The binder covered a largely helical surface of a two-component system response regulator from Flavobacteriales, where hydrophobic side chains lay among charged ones and short stretches of strand. Every binding outcome below rests on the scoring of predicted structures, so neither structures nor outcomes were measured.

Target sequence: MLLTIYILYVDDEESNLIALKATFRRDYEVFTATSGQEALDLLKNQVVNVIISDQRMPGMNGVEFFQKAKEILPGPIRILLTGYADINAVIDAINKGEVYRYVQKPWDEDDLRFILNSDFELFDLRSRNGELTDKLKKVNKQLEFLLRQNLIS

Starting binder, a minibinder of 82 residues: SKEKILEIALENYFKGLEAEQQGDFEEFLKMYAILEVVAQILGLGYVEREFTKYLFQFLKGEITFEEHKKLVRKLYREALKQ

In silico complex, binder last:
């Protein structure tokens, strides 16, 4: 069974929100917000897998939004969408764990679809491996304890 | 130079993938993301689909780490020549 990827797209220009939602709503569940603050409010009541934000927004820019969003809901993949290669700010946000990926505007539908699907798969694979590793560690500790009891007793 | 910048990003990516094997997924994500930024700046973003294929082949155990490094280095070095 295929899981639907839930996306929050944040951009202060409503026409951009309409265009992206129209492009991807067939295969994805797309939520939109016109500001970082509106997006933060939405995240209190809506879990999403991916957050896409424009960098240049009035008041709260994309990186500032992601910093706050990470504190509320740290799990979603955070993608910065910008028409400008602000490379030092992007690298800094990546090193702080605030942004996972940079996508240059204008976005291409097929490229963004590939990015969304492949990044979701990567994060899902990491989650599953982490859980299995933790379970194996617990089983190994239990086995070591039981072996110790047999040797001592 | 373009070659030097790319080689630094690649070596950091490989170190990050070693860190992932030791449980540090966040360090891997950072180095992977930085390689993507470097590739975009150098005009090499178009190889991402093939690179991603090699990454998943390694993560799923279909190729070894050494085979992955060889494939990725070849991919980016050939792309840089064009």
């Amino acid at each position: 069974m295929l899981l639907t990827i839930y996306i929050l797209y944040v951009d202060d220009e409503e026409s951009n929100l309409i265009a992206l939602k129209a492009t991807f709503r067939r295969d994805y569940e797309v939520f939109t917000a016109t500001s970082g603050q509106e997006a933060l409010d939405l995240l209190k009541n809506q879990v999403v897998n991916v957050i896409i934000s424009d960098q240049r927004m009035p008041g709260m820019n994309g990186v500032e939004f992601f910093q706050k969003a990470k504190e509320i809901l740290p799990g979603p993949i955070r993608i910065l969408l910008t028409g400008y290669a602000d490379i030092n700010a992007v690298i800094d946000a990546i090193n702080k764990g605030e942004v996972y990926r940079y996508v240059q505007k204008p976005w291409d539908e097929d490229d963004l679809r590939f990015i969304l699907n492949s990044d979701f798969e990567l994060f899902d694979l990491r989650s599953r491996n982490g859980e299995l590793t933790d379970k194996l560690k617990k089983v190994n500790k239990q086995l070591e304890f039981l072996l110790r009891q047999n040797l001592i007793s | 130079s373009k070659e030097k910048i790319l080689e630094i990003a690649l070596e950091n990516y490989f170190k990050g993938l070693e860190a992932e094997q030791q449980g540090d997924f966040e360090e891997f994500l950072k180095m992977y993301a930085i390689l993507e930024v470097v590739a975009q700046i150098l005009g090499l973003g178009y190889v991402e689909r093939e690179f991603t294929k090699y990454l998943f082949q390694f993560l799923k155990g279909e190729i070894t780490f050494e085979e992955h490094k060889k494939l990725v280095r070849k991919l980016y070095r050939e792309a840089l020549k064009q």

The binder's second helix lay along the target's Ile87, Ile94 and Tyr100 and reached Leu122, Phe123 and Arg126. Its third helix met the target's Asp111, Phe114, Glu121 and Leu125. All substitutions were in the binder, and its partner residues, numbered 87 and above, belong to the target. Each step was compared with the reference, the best design up to that point.

## Step 1: Arg49

Valine was tried in place of Arg49, a third-helix residue that formed a salt bridge with the target's Asp111, hydrogen-bonded to the Asp110 backbone and leaned on Phe114. The substitution was predicted to diminish binding. Valine kept only the Phe114 contact. Short and uncharged, it could not replace arginine's polar bonds, whose loss probably explained the result.

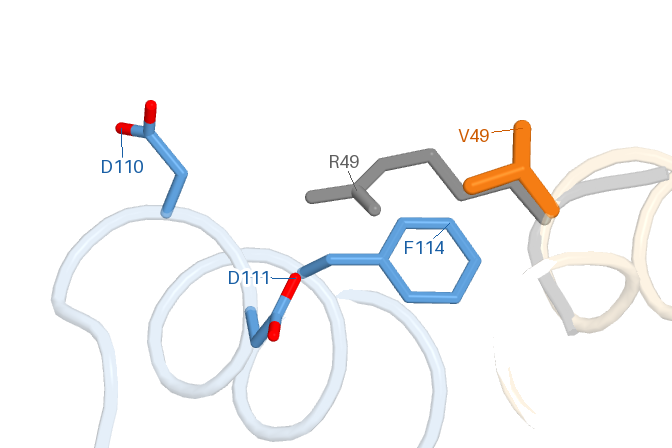
Valine in place of Arg49 near Asp110, Asp111 and Phe114, with the old side chain gray, the new one orange and target residues blue. Dashes in these pictures mark polar contacts in a single prediction; the text follows the consensus of the predictions, so the two can differ.

## Step 2: Leu29, Phe56 and Leu59

Methionine went in place of Leu29, tyrosine in place of Phe56 and phenylalanine in place of Leu59. On the target, Leu29 had touched Tyr100 and Phe123, Phe56 had covered Glu121, Leu122 and Leu125, and Leu59 had met Leu125. Predicted binding was sharply reduced. The binder could not be placed reliably, leaving no contacts to interpret. Added bulk around Leu125 was one possible cause, but no substitution was isolated.

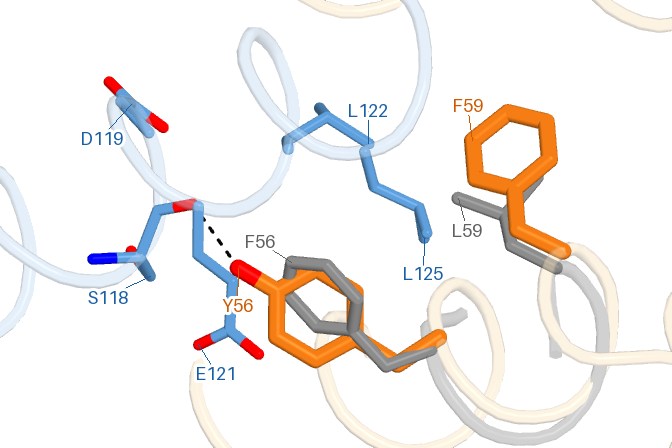
Tyrosine in place of Phe56 and phenylalanine in place of Leu59, near the target's Glu121, Leu122 and Leu125.

## Step 3: Leu29, Lys30 and Glu48

This step put phenylalanine in place of Leu29 and tyrosine in place of both Lys30 and Glu48. Leu29 had adjoined the target's Tyr100 and Phe123, while Lys30 had touched Ile94 and bonded to the Asn95 backbone. Glu48 had paired with Arg101 beside Phe114. The set was predicted to destabilize the complex greatly. No dependable binding arrangement emerged; crowding by the rings or loss of the charge pair may have contributed.

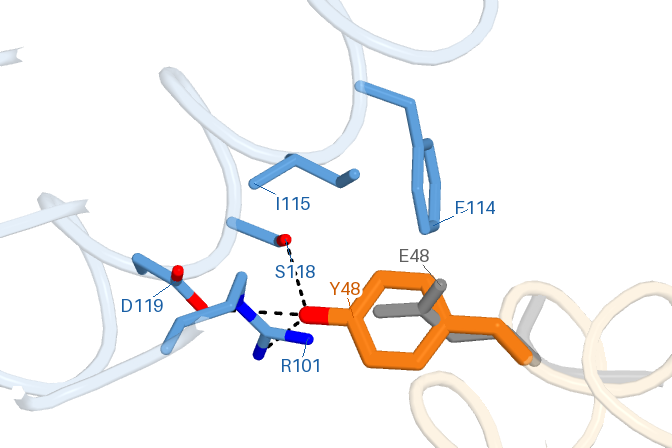
Tyrosine in place of Glu48, near the target's Arg101 and Phe114.

## Step 4: Glu26

Aspartate was introduced in place of Glu26, a second-helix residue without a consistent target partner. Predicted binding was essentially unchanged, and the starting design remained the reference. Asp26 formed a salt bridge with the target's Arg126, and the binder's Ala33 gained contact with Tyr100. Exposed salt bridges compete with water, which may be why this one added so little.

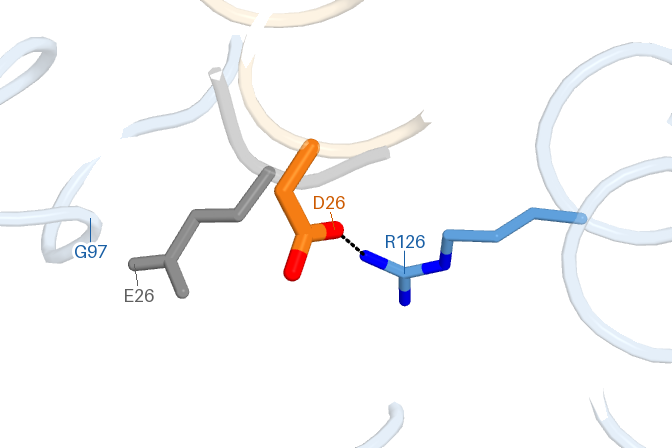
Aspartate in place of Glu26, with the target's Gly97 and Arg126.

## Step 5: Phe25

Glutamine was placed in the second helix in place of Phe25, whose ring had rested against the target's Arg126. This was predicted to be harmful. Gln25 hydrogen-bonded to both the side chain and backbone of Arg126, and the binder's Glu20 and Leu29 also engaged that residue. The new bonds apparently did not make up for the ring's broad nonpolar face.

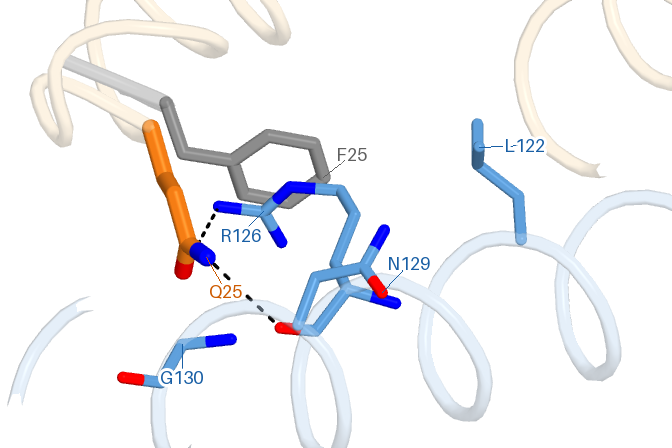
Glutamine in place of Phe25, near the target's Leu122 and Arg126.

## Step 6: Glu26, Leu29 and Tyr32

The second helix received glutamine in place of Glu26, methionine in place of Leu29 and arginine in place of Tyr32. Glu26 had lacked a regular partner, Leu29 had met the target's Tyr100 and Phe123, and Tyr32 had touched Tyr100 and Leu122. Together they were predicted to boost binding, and this design became the reference.

Arg32 formed a salt bridge with the target's Asp119 and kept contact with Leu122, though it lay near the like-charged Arg101. Met29 added Leu122 to its neighbors, Gln26 remained unengaged, and the binder's Phe56 lost Leu125. The salt bridge was a plausible source of the gain, but the credit belonged to the group.

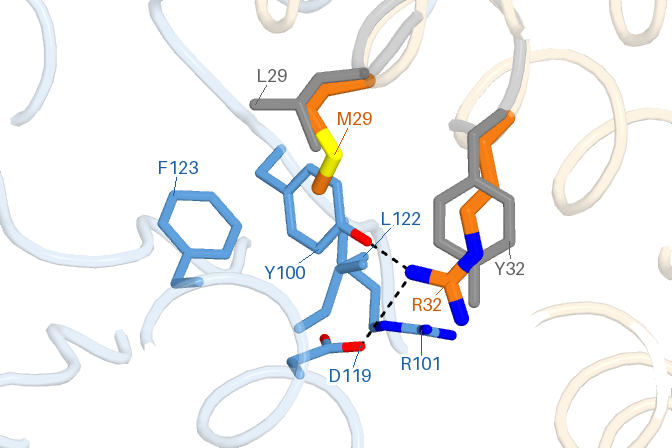
Arginine in place of Tyr32 and methionine in place of Leu29, among the target's Tyr100, Arg101, Asp119, Leu122 and Phe123.

## Step 7: Glu36

Phenylalanine was tried in place of Glu36, which had only grazed the target's Arg101 from the second helix. The substitution was predicted to stabilize the complex and was carried forward. The ring settled against Arg101, while the binder's Val37 met Ile87 and its Gln40 hydrogen-bonded to Gln104. An aromatic face can lie along an arginine and attract its positive charge, which probably served better than a poorly engaged carboxylate.

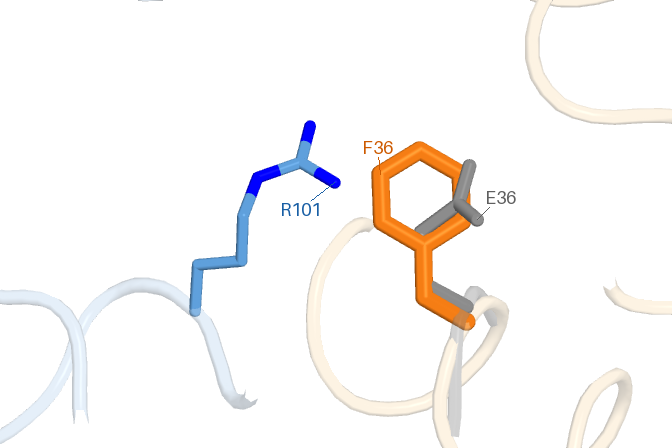
Phenylalanine in place of Glu36, beside the target's Arg101.

## Step 8: Ala33

Leucine went in place of Ala33, whose methyl group faced the target's Ile94 from the middle of the second helix. The model predicted that this would diminish binding severely. Leu33 reached Tyr100 and Arg101 as well as Ile94, but the backbone of the binder's Gly23 lost a hydrogen bond to Arg126. The larger side chain probably kept the helix from seating closely.

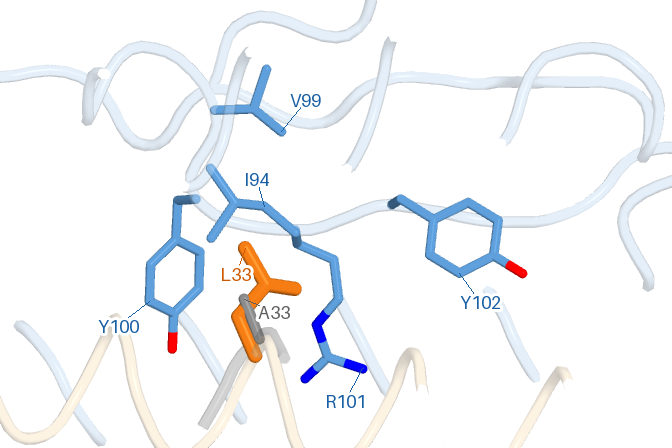
Leucine in place of Ala33, near the target's Ile94, Tyr100 and Arg101.

## Step 9: Met29 and Ile34

Leucine was used in place of both Met29 and Ile34. In the reference, Met29 touched the target's Tyr100 and Leu122, and Ile34 touched Ile94. Predicted binding was improved, making this the new reference. The restored Leu29 met Tyr100 and Phe123, and Leu34 stayed against Ile94. The binder's Ala33 gained Tyr100 and its Phe56 regained Leu125. This suggested a better hydrophobic fit, to which either substitution could have contributed.

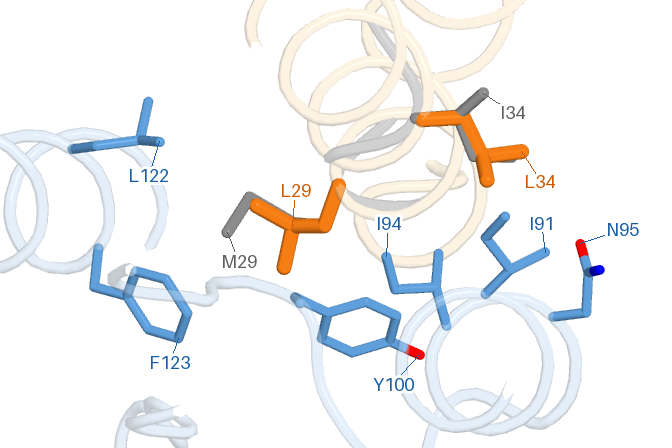
Leucine in place of Met29 and Ile34, near the target's Ile94, Tyr100 and Phe123.

## Step 10: Glu20

Aspartate was tested in place of Glu20, a first-helix residue that only brushed the target's Arg126. It was predicted to be harmless but brought no clear gain, so the reference stood. Asp20 formed a salt bridge with Arg126, while the binder's Gly23 lost its bond to that residue and Phe56 lost Leu125. Gains and losses may have cancelled.

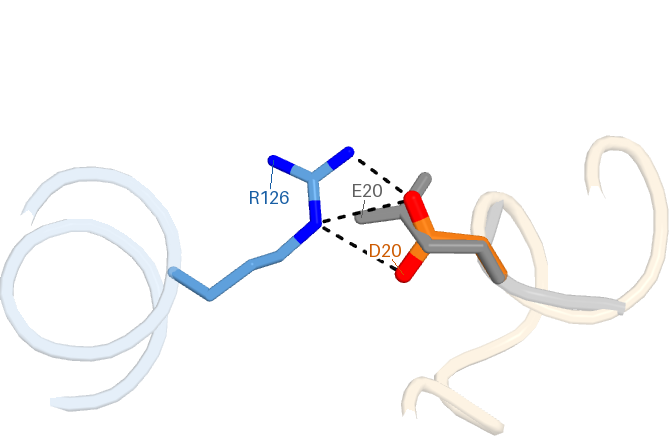
Aspartate in place of Glu20, beside the target's Arg126.

## Step 11: Phe25, Gln26 and Arg49

Isoleucine went in place of both Phe25 and Gln26, and phenylalanine in place of Arg49. By now Phe25 touched the target's Leu122, Phe123 and Arg126, and Gln26 touched Tyr100. Arg49 still engaged Asp110, Asp111 and Phe114. The combination was predicted to be very harmful. Ile26 kept Tyr100, but Ile25 retained only Arg126 and Phe49 only Phe114. Both losses probably mattered, since steps 1 and 5 had shown each position to be sensitive.

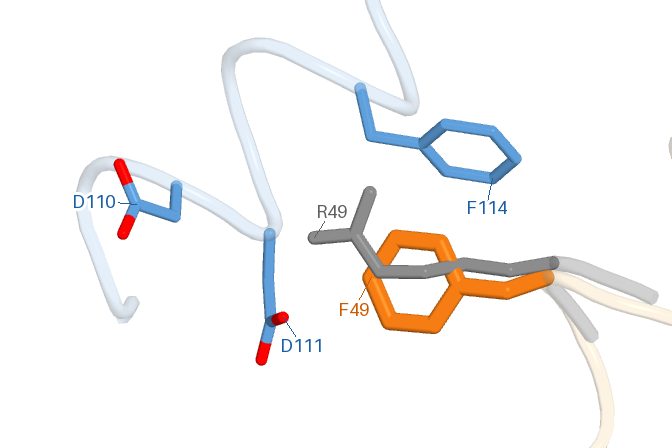
Phenylalanine in place of Arg49, near the target's Asp110, Asp111 and Phe114.

## Step 12: Phe25 and Ala33

This step paired methionine in place of Phe25 with arginine in place of Ala33. The ring had spanned the target's Leu122, Phe123 and Arg126, and the alanine had nestled against Ile94 and Tyr100. Predicted binding was greatly reduced. The modelled placement was too uncertain to read, although a long, charged residue seemed ill suited to a site that had not accommodated leucine.

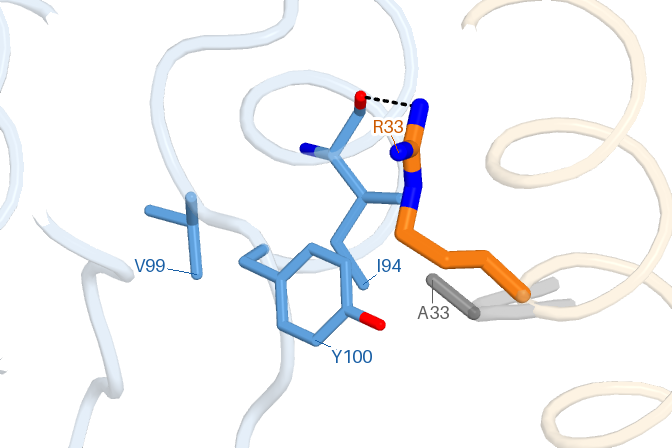
Arginine in place of Ala33, near the target's Ile94, Val99 and Tyr100.

## Step 13: Phe25, Ala33 and Ile41

Tyrosine was put in place of both Phe25 and Ala33, with phenylalanine in place of Ile41. Phe25 had met the target's Leu122, Phe123 and Arg126, Ala33 had met Ile94 and Tyr100, and Ile41 had skimmed Ile87. These substitutions were predicted to destabilize the complex severely.

The binder shifted. Tyr33 touched Ile94, Arg101 and Tyr102 and bonded to the Tyr102 backbone, but Tyr25 kept only Arg126 and Phe41 found no stable partner. The binder's Leu29 and Phe56 lost Phe123 and Leu125, respectively. Bulk at position 33 was again a likely contributor.

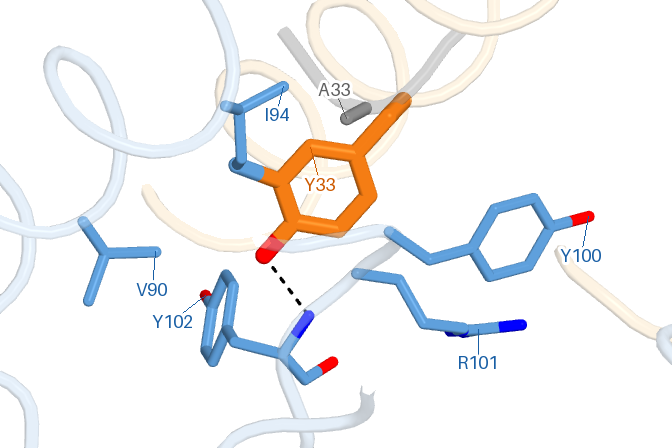
Tyrosine in place of Ala33, near the target's Ile94, Tyr100, Arg101 and Tyr102.

## Step 14: Glu20 and Gly23

Asparagine went in place of Glu20, and glutamate in place of the loop residue Gly23. Glu20 had lain marginally against the target's Arg126, to which the Gly23 backbone was hydrogen-bonded. The pair was predicted to diminish binding. Asn20 had no lasting contact, and Glu23 hardly reached Arg126. Glycine may have allowed a favorable loop shape; the lost bond alone was a weak explanation, since step 10 had tolerated that loss.

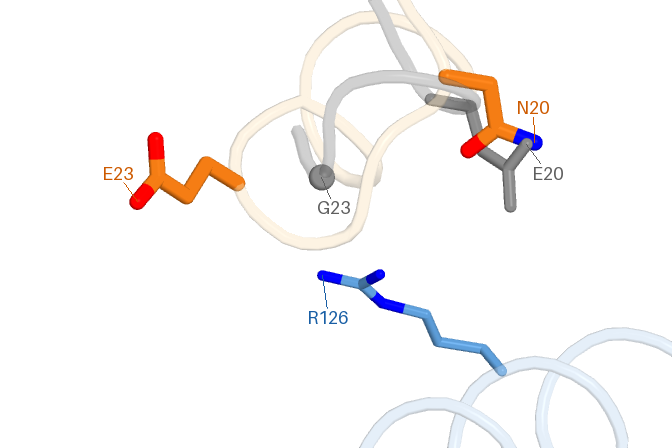
Glutamate in place of Gly23 and asparagine in place of Glu20, near the target's Arg126.

## Step 15: Phe36

Arginine was tried in place of Phe36, the ring lying against the target's Arg101. Predicted binding was reduced. Arg36 still touched Arg101, but brought a like charge close to it. The binder's Arg32 lost its salt bridge to Asp119, Ala33 lost Tyr100, and Gln40 switched from Gln104 to Tyr102. Repulsion and removal of the aromatic face probably unsettled this region.

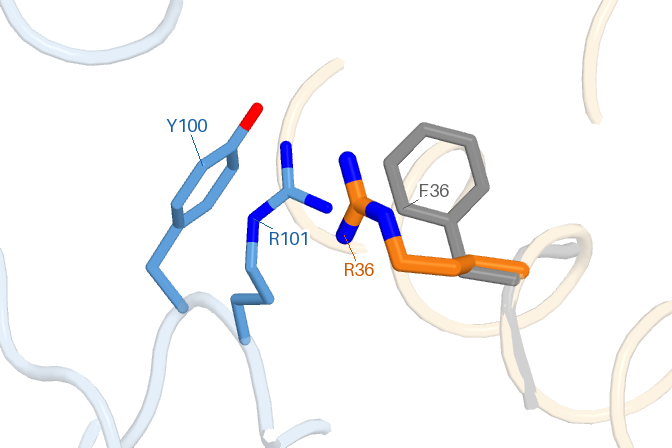
Arginine in place of Phe36, near the target's Tyr100 and Arg101.

## Step 16: Phe25 and Leu29

Glutamine in place of Phe25 was combined with methionine in place of Leu29. The old residues had shared the target's Phe123, with Phe25 also on Leu122 and Arg126, and Leu29 on Tyr100. This was predicted to be strongly harmful. Gln25 held only Arg126 and Met29 only Tyr100. Methionine had been acceptable alongside Phe25 in step 6, so the likely problem was that neither position now covered Leu122 or Phe123.

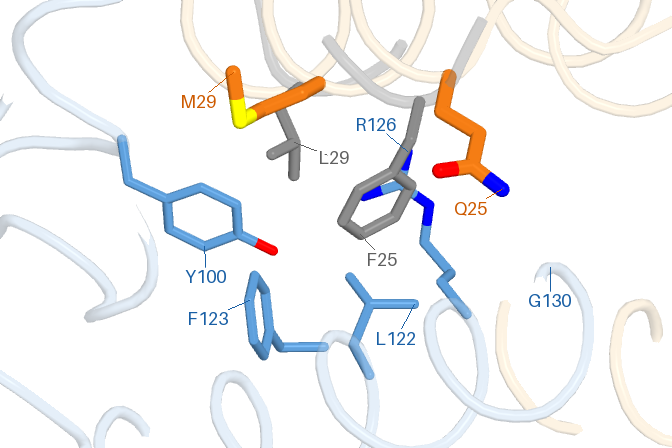
Glutamine in place of Phe25 and methionine in place of Leu29, near the target's Tyr100, Leu122, Phe123 and Arg126.

## Step 17: Gln40

The second helix received arginine in place of Gln40, which had hydrogen-bonded to the target's Gln104. Predicted binding was about the same, and the reference was kept. Arg40 lay against Tyr102 instead, and the binder's Glu20 paired with Arg126. The position appeared able to trade one modest interaction for another.

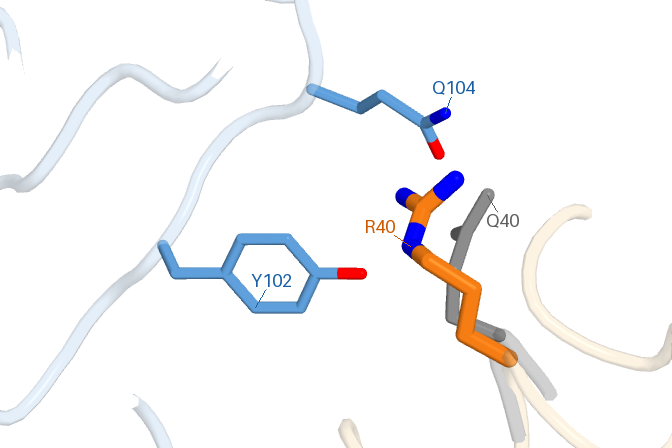
Arginine in place of Gln40, with the target's Tyr102 and Gln104.

## Step 18: Glu20 and Lys60

Arginine went in place of both Glu20, at the fringe of the target's Arg126, and Lys60, which formed a salt bridge with Glu121. The pair was predicted to destabilize the complex. Arg60 preserved the bridge, Arg20 only glanced against Leu125 and Asn129, and the binder's Gly23 lost its bond to Arg126. A positive charge near Arg126 may have been unfavorable, but the contacts did not settle the cause.

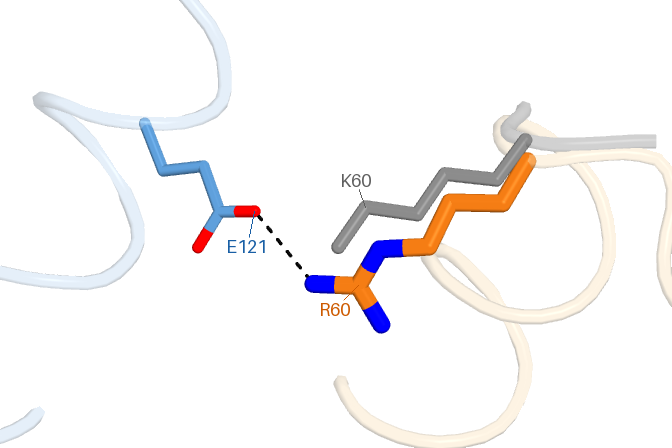
Arginine in place of Lys60, beside the target's Glu121.

## The resulting design

The best design was the reference from step 9, whose predicted binding was greatly improved over the start and whose interface was modelled with confidence. It carried glutamine in place of Glu26, arginine in place of Tyr32, leucine in place of Ile34 and phenylalanine in place of Glu36.

Final sequence: SKEKILEIALENYFKGLEAEQQGDFQEFLKMRALLFVVAQILGLGYVEREFTKYLFQFLKGEITFEEHKKLVRKLYREALKQ

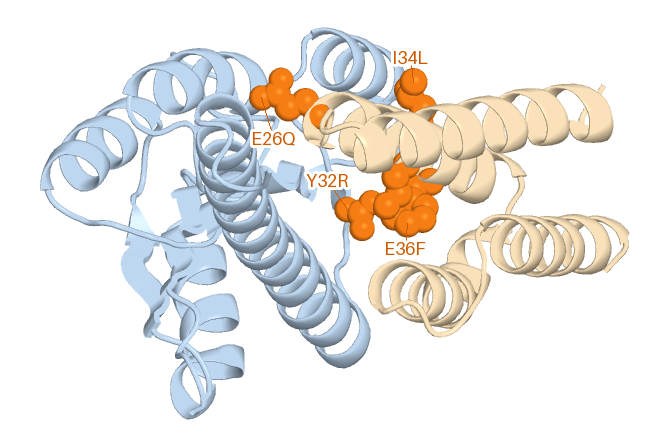
The whole final complex, with the target pale blue, the binder pale orange and side chains that differ from the start as orange spheres.

The predictions favored a close hydrophobic fit along the binder's second helix: phenylalanine at position 25 over the target's Leu122, Phe123 and Arg126, leucine at 29 against Tyr100 and Phe123, and a small alanine at 33 against Ile94 and Tyr100. They also favored an aromatic ring at 36 against Arg101, and arginine at 49 for Asp110 and Asp111.

Arg32, paired with the target's Asp119, and Leu34, against Ile94, were supported only as members of groups. The binder's Gly23, Phe56 and Leu59, and its salt bridges from Glu48 to Arg101 and Lys60 to Glu121, were retained but never tested singly. Aspartate at 20 or 26 and arginine at 40 made little predicted difference.

The changes to avoid, according to the predictions, were bulk at position 33, replacement of Phe25, loss of the charge at 49 and a positive charge at 36. Additional contacts were not enough when they came at the expense of the hydrophobic fit.